# Reading a nanobody interface on a DUF222 domain-containing protein

The most distinctive residue at this site is a tryptophan, set in a helix between a proline and a glutamate, so that its aromatic ring has both a nonpolar neighbour and a negative charge beside it. It belongs to the target, a DUF222 domain-containing protein from Actinomycetota, and the binder was a 116-residue nanobody. Every structure and binding effect described here was predicted by computation rather than measured.

Target sequence: MEAPQHMRALERANLVRLARAELKRAIARGDMEASEVVADCPWETESMTISELLTSQRRWGRTRARKFLMPLSLNENKQLGTLTSRQRRLLATELATRSTSRETLAV

Starting nanobody: QLQLVESGGGLVQAGGSLRLSCTASGSVGDQGWFRQGPGKEREFVAVIRISVGLKYYVDSVKGRFTISRDNAKNTLYLQMNSLKSEDTAVYYCAASLSPNEFFNYWGKGTRVTVSS

The predicted pose of the binder on its target:
Amino acid sequence: MEAPQHMRALERANLVRLARAELKRAIARGDMEASEVVADCPWETESMTISELLTSQRRWGRTRARKFLMPLSLNENKQLGTLTSRQRRLLATELATRSTSRETLAV
Amino acid sequence: QLQLVESGGGLVQAGGSLRLSCTASGSVGDQGWFRQGPGKEREFVAVIRISVGLKYYVDSVKGRFTISRDNAKNTLYLQMNSLKSEDTAVYYCAASLSPNEFFNYWGKGTRVTVSS
């Protein structure tokens, strides 16, 4: 029997769900920054919405996420994989600027 | 054509250790280990995301299994410690050529049997 050549659709969907759950936990723990996820857009996050990403961060609820997005003119339901290069840079830069984790450690 | 060759499988007693190896014939993007136990669907075990530097593990192997790479040998490893009978499976190495693509290249698998 020859080796597997591709993932089946259900198998792929299950991997994406499991990997996405672990990535959200990494964001919540501070092991990975939301700005890095926006910039790199790994395959488990392509269909993830901006709202879903933002609310994965500790102390970010839907209200805070909406207030953050208002001046950027970005739809909270837009998927990360569909961001233009300009939108991706804007969102990643604003997330990095508003995060105080690195700033706190450097001071 | 990217080729992946696994090795290191075998019979081991519960509580024992094995290290699986997977040598790639060319450049790879992301890599991972998957397994299929008797009568079960294939599941991912561990994935290494080279571009973002993250490693992902299925909950049942966290703390016991470690994924790593030797870039000089173009070889992916899975160190499996504290093996349990539930770890019995055929283990497959998988890779992509690009970080934006799913695993399209697969090895033939190496069998791991954990006995009581």

Numbering runs sequentially along each chain, with no antibody scheme. In the starting model, binder F102 in CDR3 lay against target M7, R12, V16 and W43, while binder R49 in CDR2 paired with target E44. The nanobody framework contributed too: its F34, F44 and Y56 covered target M7 and the helix face bearing L15, L18, A19 and E22.

Each mutant was made from, and compared with, the best design so far, which I call the reference. All edits were in the binder.

## 1. Positions 49 and 102

The binder with R to Y at position 49 and F to Y at position 102 was a weaker predicted hit than the reference. R49 had rested on target P42 and W43 and formed a salt bridge with E44, which neutral tyrosine cannot do. Y102 added a hydroxyl to a ring that had sat among mostly nonpolar target residues. The mutant could not be placed reliably, and either edit may have been responsible.

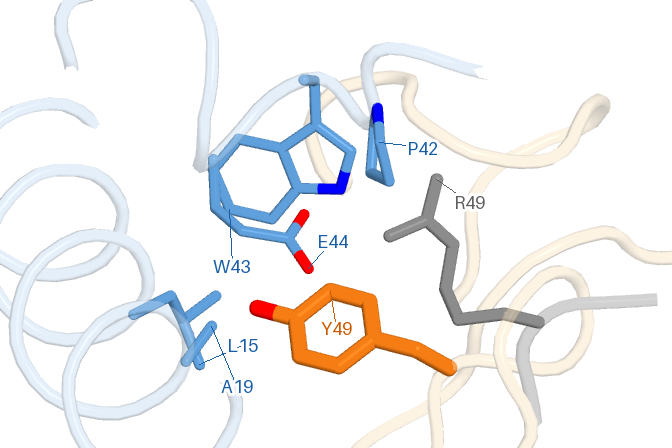
R to Y at position 49, with the old side chain gray, the new one orange, and target L15, A19, P42, W43 and E44 blue. Only one of the repeated predictions is pictured each time, with dashes for its possible hydrogen bonds; the text goes by what most predictions agree on, which may be fewer bonds.

## 2. Positions 49 and 103

With R to A at position 49 and F to G at position 103, computed affinity was lower than the reference's. Alanine lacks the charge and reach that served target E44, and glycine removed the CDR3 ring that had covered target M7 and L15. Both losses were plausible causes, though no trustworthy binding geometry emerged.

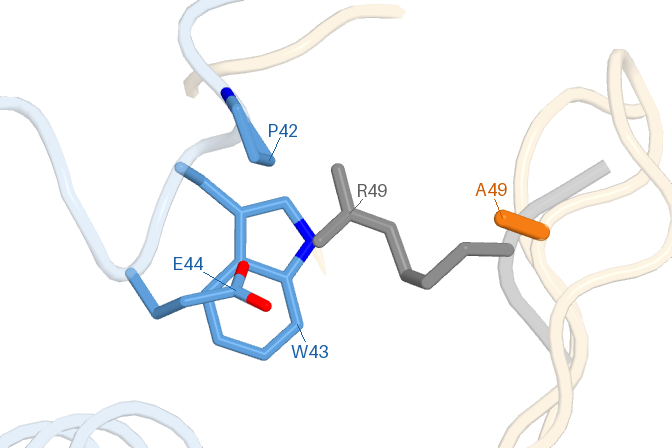
R to A at position 49, overlaid on the reference pose beside target P42, W43 and E44.

## 3. Positions 49 and 54

For R to Y at position 49 with L to Y at position 54, binding was expected to be weaker than the reference's. L54, in CDR2, had only grazed target M32. The new contacts were uncertain, but the shared loss of R49 in these mutants suggested that its salt bridge mattered. The starting design remained the reference.

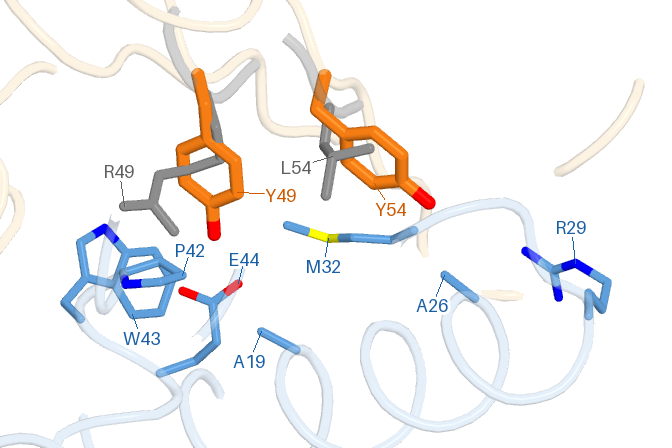
R to Y at position 49 and L to Y at position 54, overlaid on the reference pose near target A26, M32, W43 and E44.

## 4. Positions 54 and 96

The mutant with L to I at position 54 and S to N at position 96 was predicted to bind far more strongly, and became the reference. Isoleucine, which branches closer to the backbone than leucine, settled against target A26 and M32. In CDR3, S96 had lacked a steady partner, and N96 only brushed target W43.

Nearby, binder P99 gained packing on target P42 and a backbone-to-backbone hydrogen bond with W43, so N96 may have helped reshape the loop, although the edits were not separated. Some contacts disappeared, including the salt bridge from binder K62 to target E22.

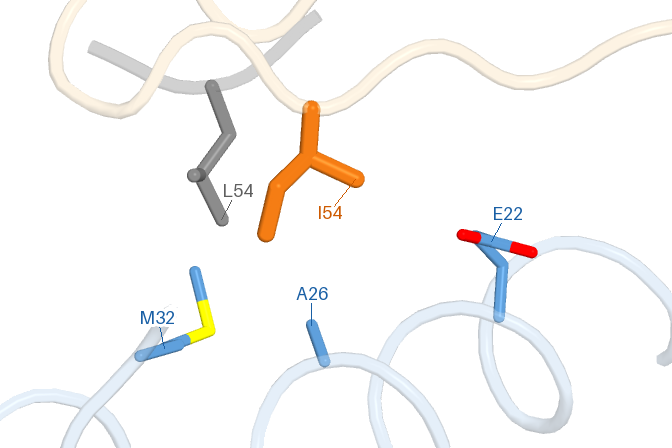
L to I at position 54, with target E22, A26 and M32.

## 5. Positions 55 and 100

The binder with K to Y at position 55 and N to Y at position 100 was a weaker modelled hit than the reference. Like the residues they replaced, Y55 merely skimmed target E22, and Y100 skimmed target D40 through W43 and E46. The larger rings thus added no firm packing, while binder I54 lost its contact with target M32, a possible source of the decline.

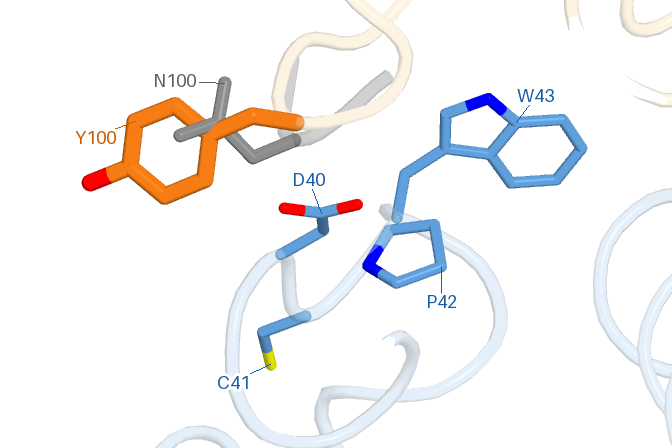
N to Y at position 100, with target D40, C41, P42 and W43.

## 6. Positions 99 and 101

With P to V at position 99 and E to T at position 101, predicted affinity was higher, and both CDR3 edits were carried forward. V99 kept proline's packing on target P42 and its backbone hydrogen bond with W43. T101, like the glutamate, hardly met target W43, and binder V52 lost contact with target M32. These contacts did not explain the gain.

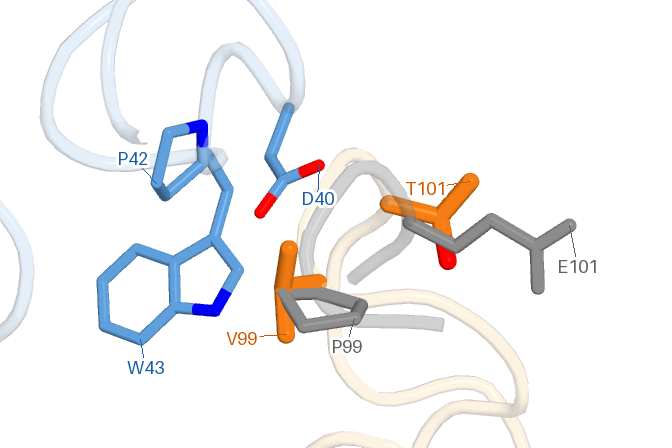
P to V at position 99 and E to T at position 101, with target D40, P42 and W43.

## 7. Positions 49 and 103

For R to S at position 49 with F to Y at position 103, expected binding was far weaker than the reference's. Short, neutral serine could not replace the salt bridge to target E44. F103 had been lying against target M7, L15 and W43, where an added hydroxyl might lack a partner. Both explanations were inferred from the old contacts, since the mutant had no dependable placement.

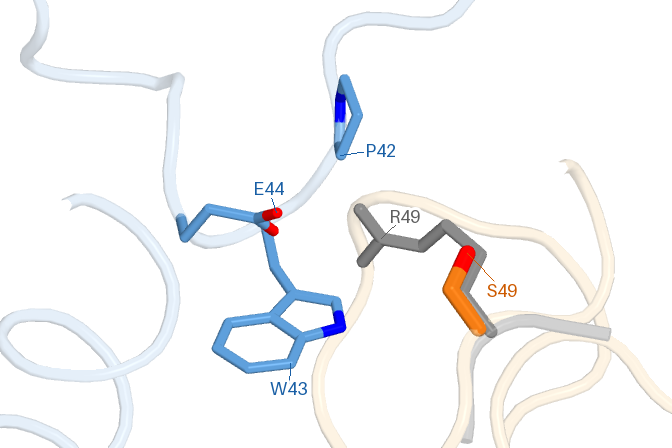
R to S at position 49, overlaid on the reference pose beside target P42, W43 and E44.

## 8. Positions 30 and 100

The mutant with D to E at position 30 and N to R at position 100 was predicted to bind more weakly than the reference. In CDR1, E30 kept aspartate's hydrogen bond to target W43 and added packing there. R100 went beyond asparagine's light contacts to lean on target C41, but brought its positive charge near target R88. That repulsion may have contributed, as may the lost contact between binder I54 and target A26.

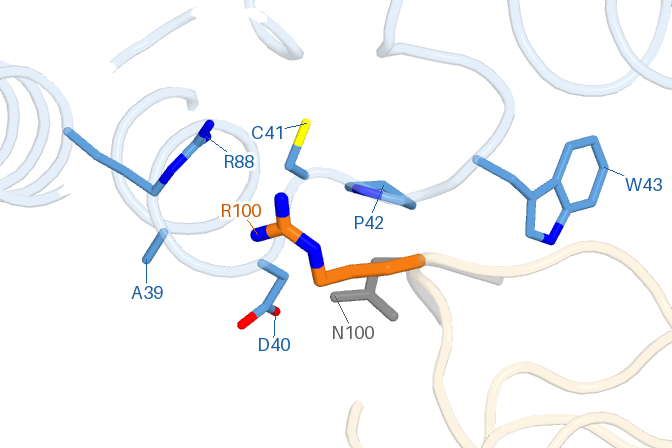
N to R at position 100, with target A39 through W43 and R88.

## 9. Positions 54 and 100

The binder with I to L at position 54 and N to R at position 100 was a stronger predicted hit and became the reference. The restored L54 kept contact with target A26 but gave up M32. This time R100 hydrogen-bonded to the backbone of target A39 and D40, though it was still near target R88. Arginine's long side chain ends in donors well suited to backbone carbonyls, which may have outweighed the repulsion.

Elsewhere, binder E41 gained contact with target R8, and binder F102 traded target V16 for L15. Given mutant 8, arginine alone was no guarantee of improvement.

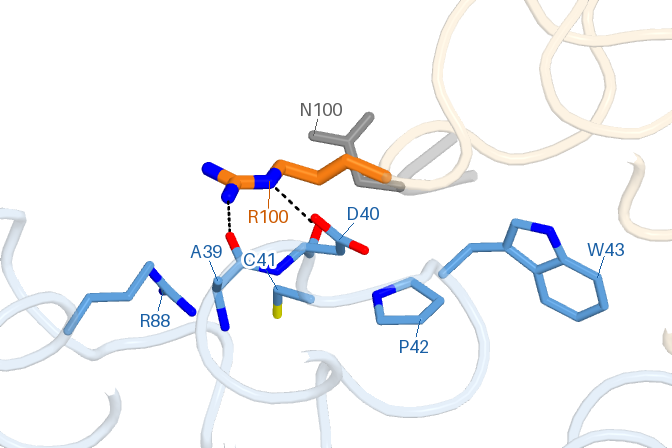
N to R at position 100, with target A39, D40, C41, P42, W43 and R88.

## 10. Positions 49 and 100

With R to Y at position 49 and R to L at position 100, computed affinity was far lower than the reference's. Tyrosine removed the charge that paired with target E44, and leucine's side chain cannot donate hydrogen bonds to target A39 and D40. No reliable complex was obtained, but losing polar anchors on both sides of target W43 was a likely cause.

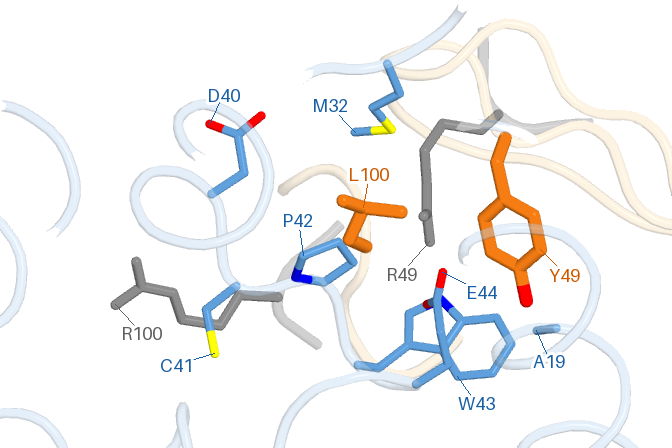
R to Y at position 49 and R to L at position 100, overlaid on the reference pose near target D40 through E44.

## 11. Positions 54 and 101

For L to D at position 54 with T to V at position 101, binding was expected to be far weaker than the reference's. L54 had rested on target A26, whose methyl group offers nothing to a carboxylate. T101 had only brushed target W43, and valine is similar in shape, so I suspected the aspartate more. The mutant's position on the target was too uncertain to check this.

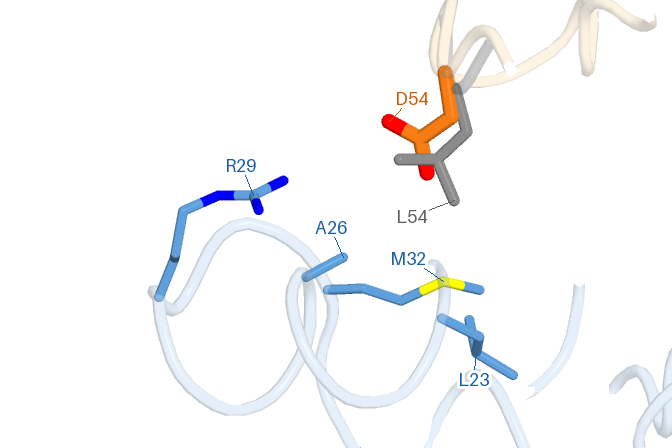
L to D at position 54, overlaid on the reference pose beside target L23, A26, R29 and M32.

## 12. Positions 29 and 101

The mutant with G to A at position 29 and T to E at position 101 was predicted to bind on par with the reference, and was not kept. Neither residue at position 29 in CDR1 had a steady target partner, and position 101 stayed at the fringe of target W43. Both positions appeared tolerant of these edits, hinting that valine had mattered more than threonine in mutant 6.

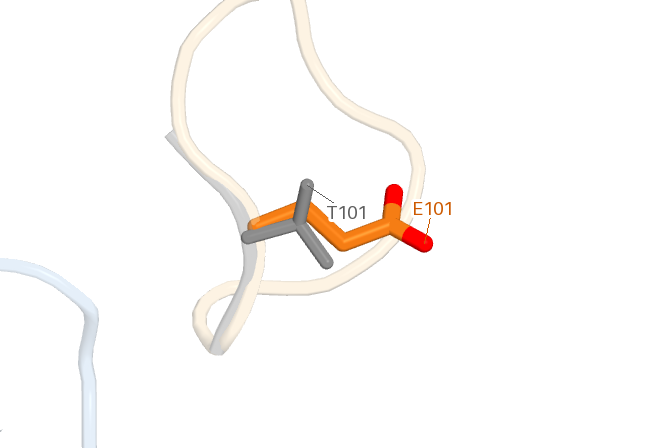
T to E at position 101, with no target residue near enough to draw.

## 13. Positions 30 and 100

The binder with D to F at position 30 and R to W at position 100 was a far weaker modelled hit than the reference. F30 lay against target P42 and W43 but lost the hydrogen bond to W43. W100 touched target C41 instead of bonding to the backbone of A39 and D40. Aromatic packing was apparently a poor exchange for these hydrogen bonds, even though binder R42 regained a salt bridge with target E11.

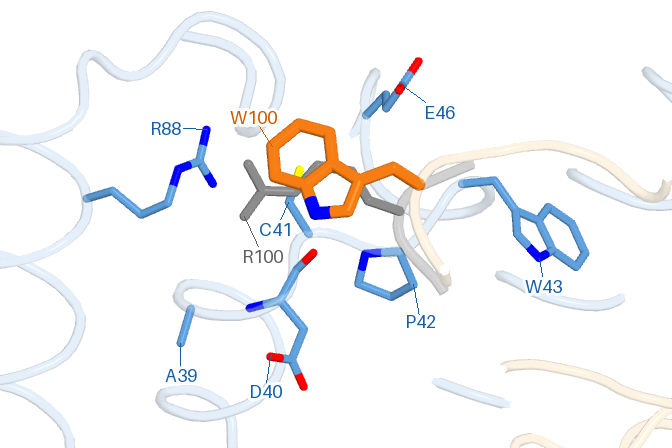
R to W at position 100, with target A39 through W43, E46 and R88.

## 14. Positions 30 and 101

With D to E at position 30 and T to E at position 101, predicted affinity was lower than the reference's. E30 still hydrogen-bonded to target W43, and position 101 still only grazed it. Contacts changed farther away: binder E41 lost its salt bridge with target R8, while binder R42 gained one with target E11.

Since E101 had been tolerated in mutant 12 and E30 also appeared in mutant 8, position 30 was the likelier cause. Perhaps the longer side chain kept its bond only by nudging the rest of the interface.

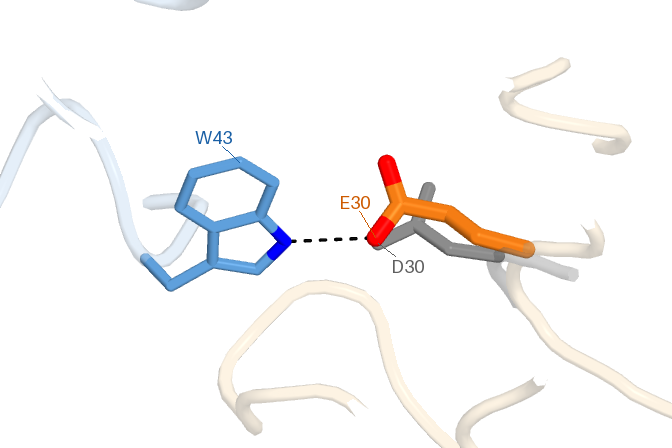
D to E at position 30, with target W43.

## 15. Positions 49 and 56

For R to I at position 49 with Y to L at position 56, expected binding was far weaker than the reference's. I49 lay on target W43, giving up arginine's contact with P42 and salt bridge with E44. L56, just past CDR2, still met target A19 and E22 as tyrosine had. The nanobody shifted, however, and its E41 and L54 left target R8 and A26, respectively. R49 may therefore have helped set the orientation, though the smaller L56 could also have contributed.

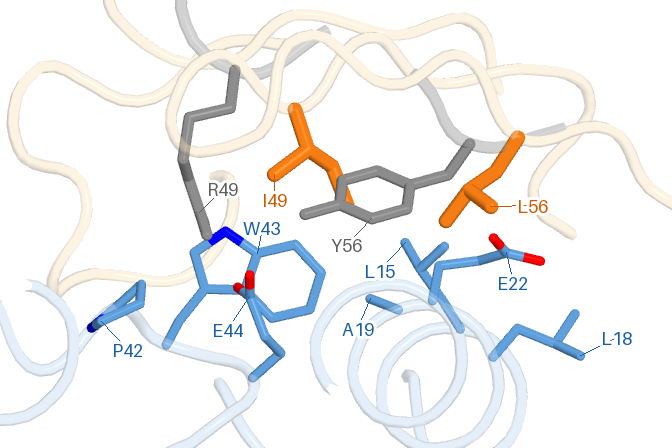
R to I at position 49 and Y to L at position 56, near target A19, E22, P42, W43 and E44.

## 16. Positions 101 and 102

The mutant with T to W at position 101 and F to Y at position 102 was predicted to bind far more weakly than the reference. The nanobody moved on the target. Position 101 went from the edge of target W43 to P4 and L15, while position 102 left target M7, R12, L15 and W43 for E2 and Q5. Either tryptophan's bulk or the new hydroxyl could have dislodged CDR3 from its largely nonpolar seat.

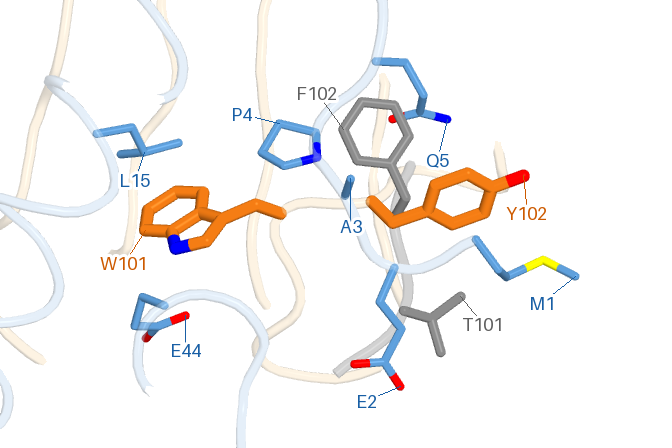
T to W at position 101 and F to Y at position 102, with the old binder overlaid on the new pose near target M1 through Q5, L15 and E44.

## 17. Positions 30 and 99

The binder with D to W at position 30 and V to Y at position 99 was a far weaker predicted hit than the reference. W30 pressed against target W43 and E44 without aspartate's hydrogen bond. Y99 retained the backbone bond to target W43, but its side chain met D40 instead of P42. As in mutant 13, large rings seemed unable to make up for the interactions they replaced.

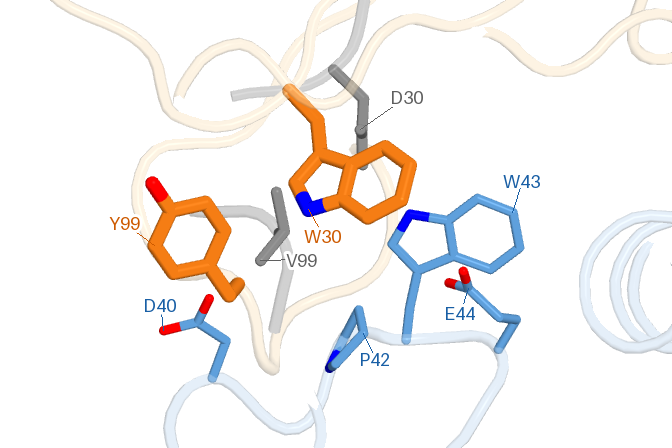
D to W at position 30 and V to Y at position 99, with target D40, P42, W43 and E44.

## The best design and what the target wants

Mutant 9 ranked best overall, with predicted binding far stronger than the start's. It carried S to N at position 96, P to V at position 99, N to R at position 100 and E to T at position 101. Position 54 had returned to leucine, so every net change lay in CDR3.

Final nanobody: QLQLVESGGGLVQAGGSLRLSCTASGSVGDQGWFRQGPGKEREFVAVIRISVGLKYYVDSVKGRFTISRDNAKNTLYLQMNSLKSEDTAVYYCAANLSVRTFFNYWGKGTRVTVSS

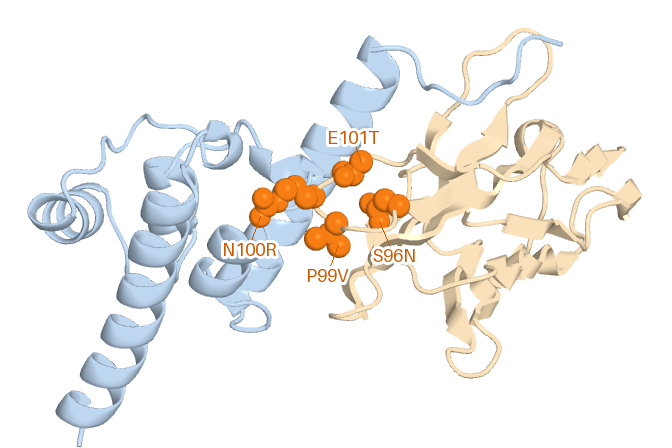
The final complex, with the target pale blue, the binder pale orange, and side chains that differ from the start as orange spheres.

In this confidently modelled interface, the predictions favored specific polar contacts around target W43. These came from a short aspartate at binder position 30 bonded to W43, an arginine at 49 paired with target E44, and an arginine at 100 reaching the backbone of target A39 and D40. A compact nonpolar residue at 99 rested on target P42 while its backbone bonded to W43.

The favored design also kept phenylalanines at 102 and 103 against target W43, with F102 extending to M7, R12 and L15, and an aliphatic residue at 54 beside target A26. Binder Y56 covered target A19 and E22. Binder F34, F44 and Y92 supplied further packing, and E41 paired with target R8, though these last positions were never varied.

The predictions argued against replacing R49, lengthening D30, putting a charge at 54, adding hydroxyls at 102 or 103, and placing large aromatics at 30 or 99 through 101. Because the edits always came in pairs, each preference was an inference, with the most repeated support for keeping R49 and D30.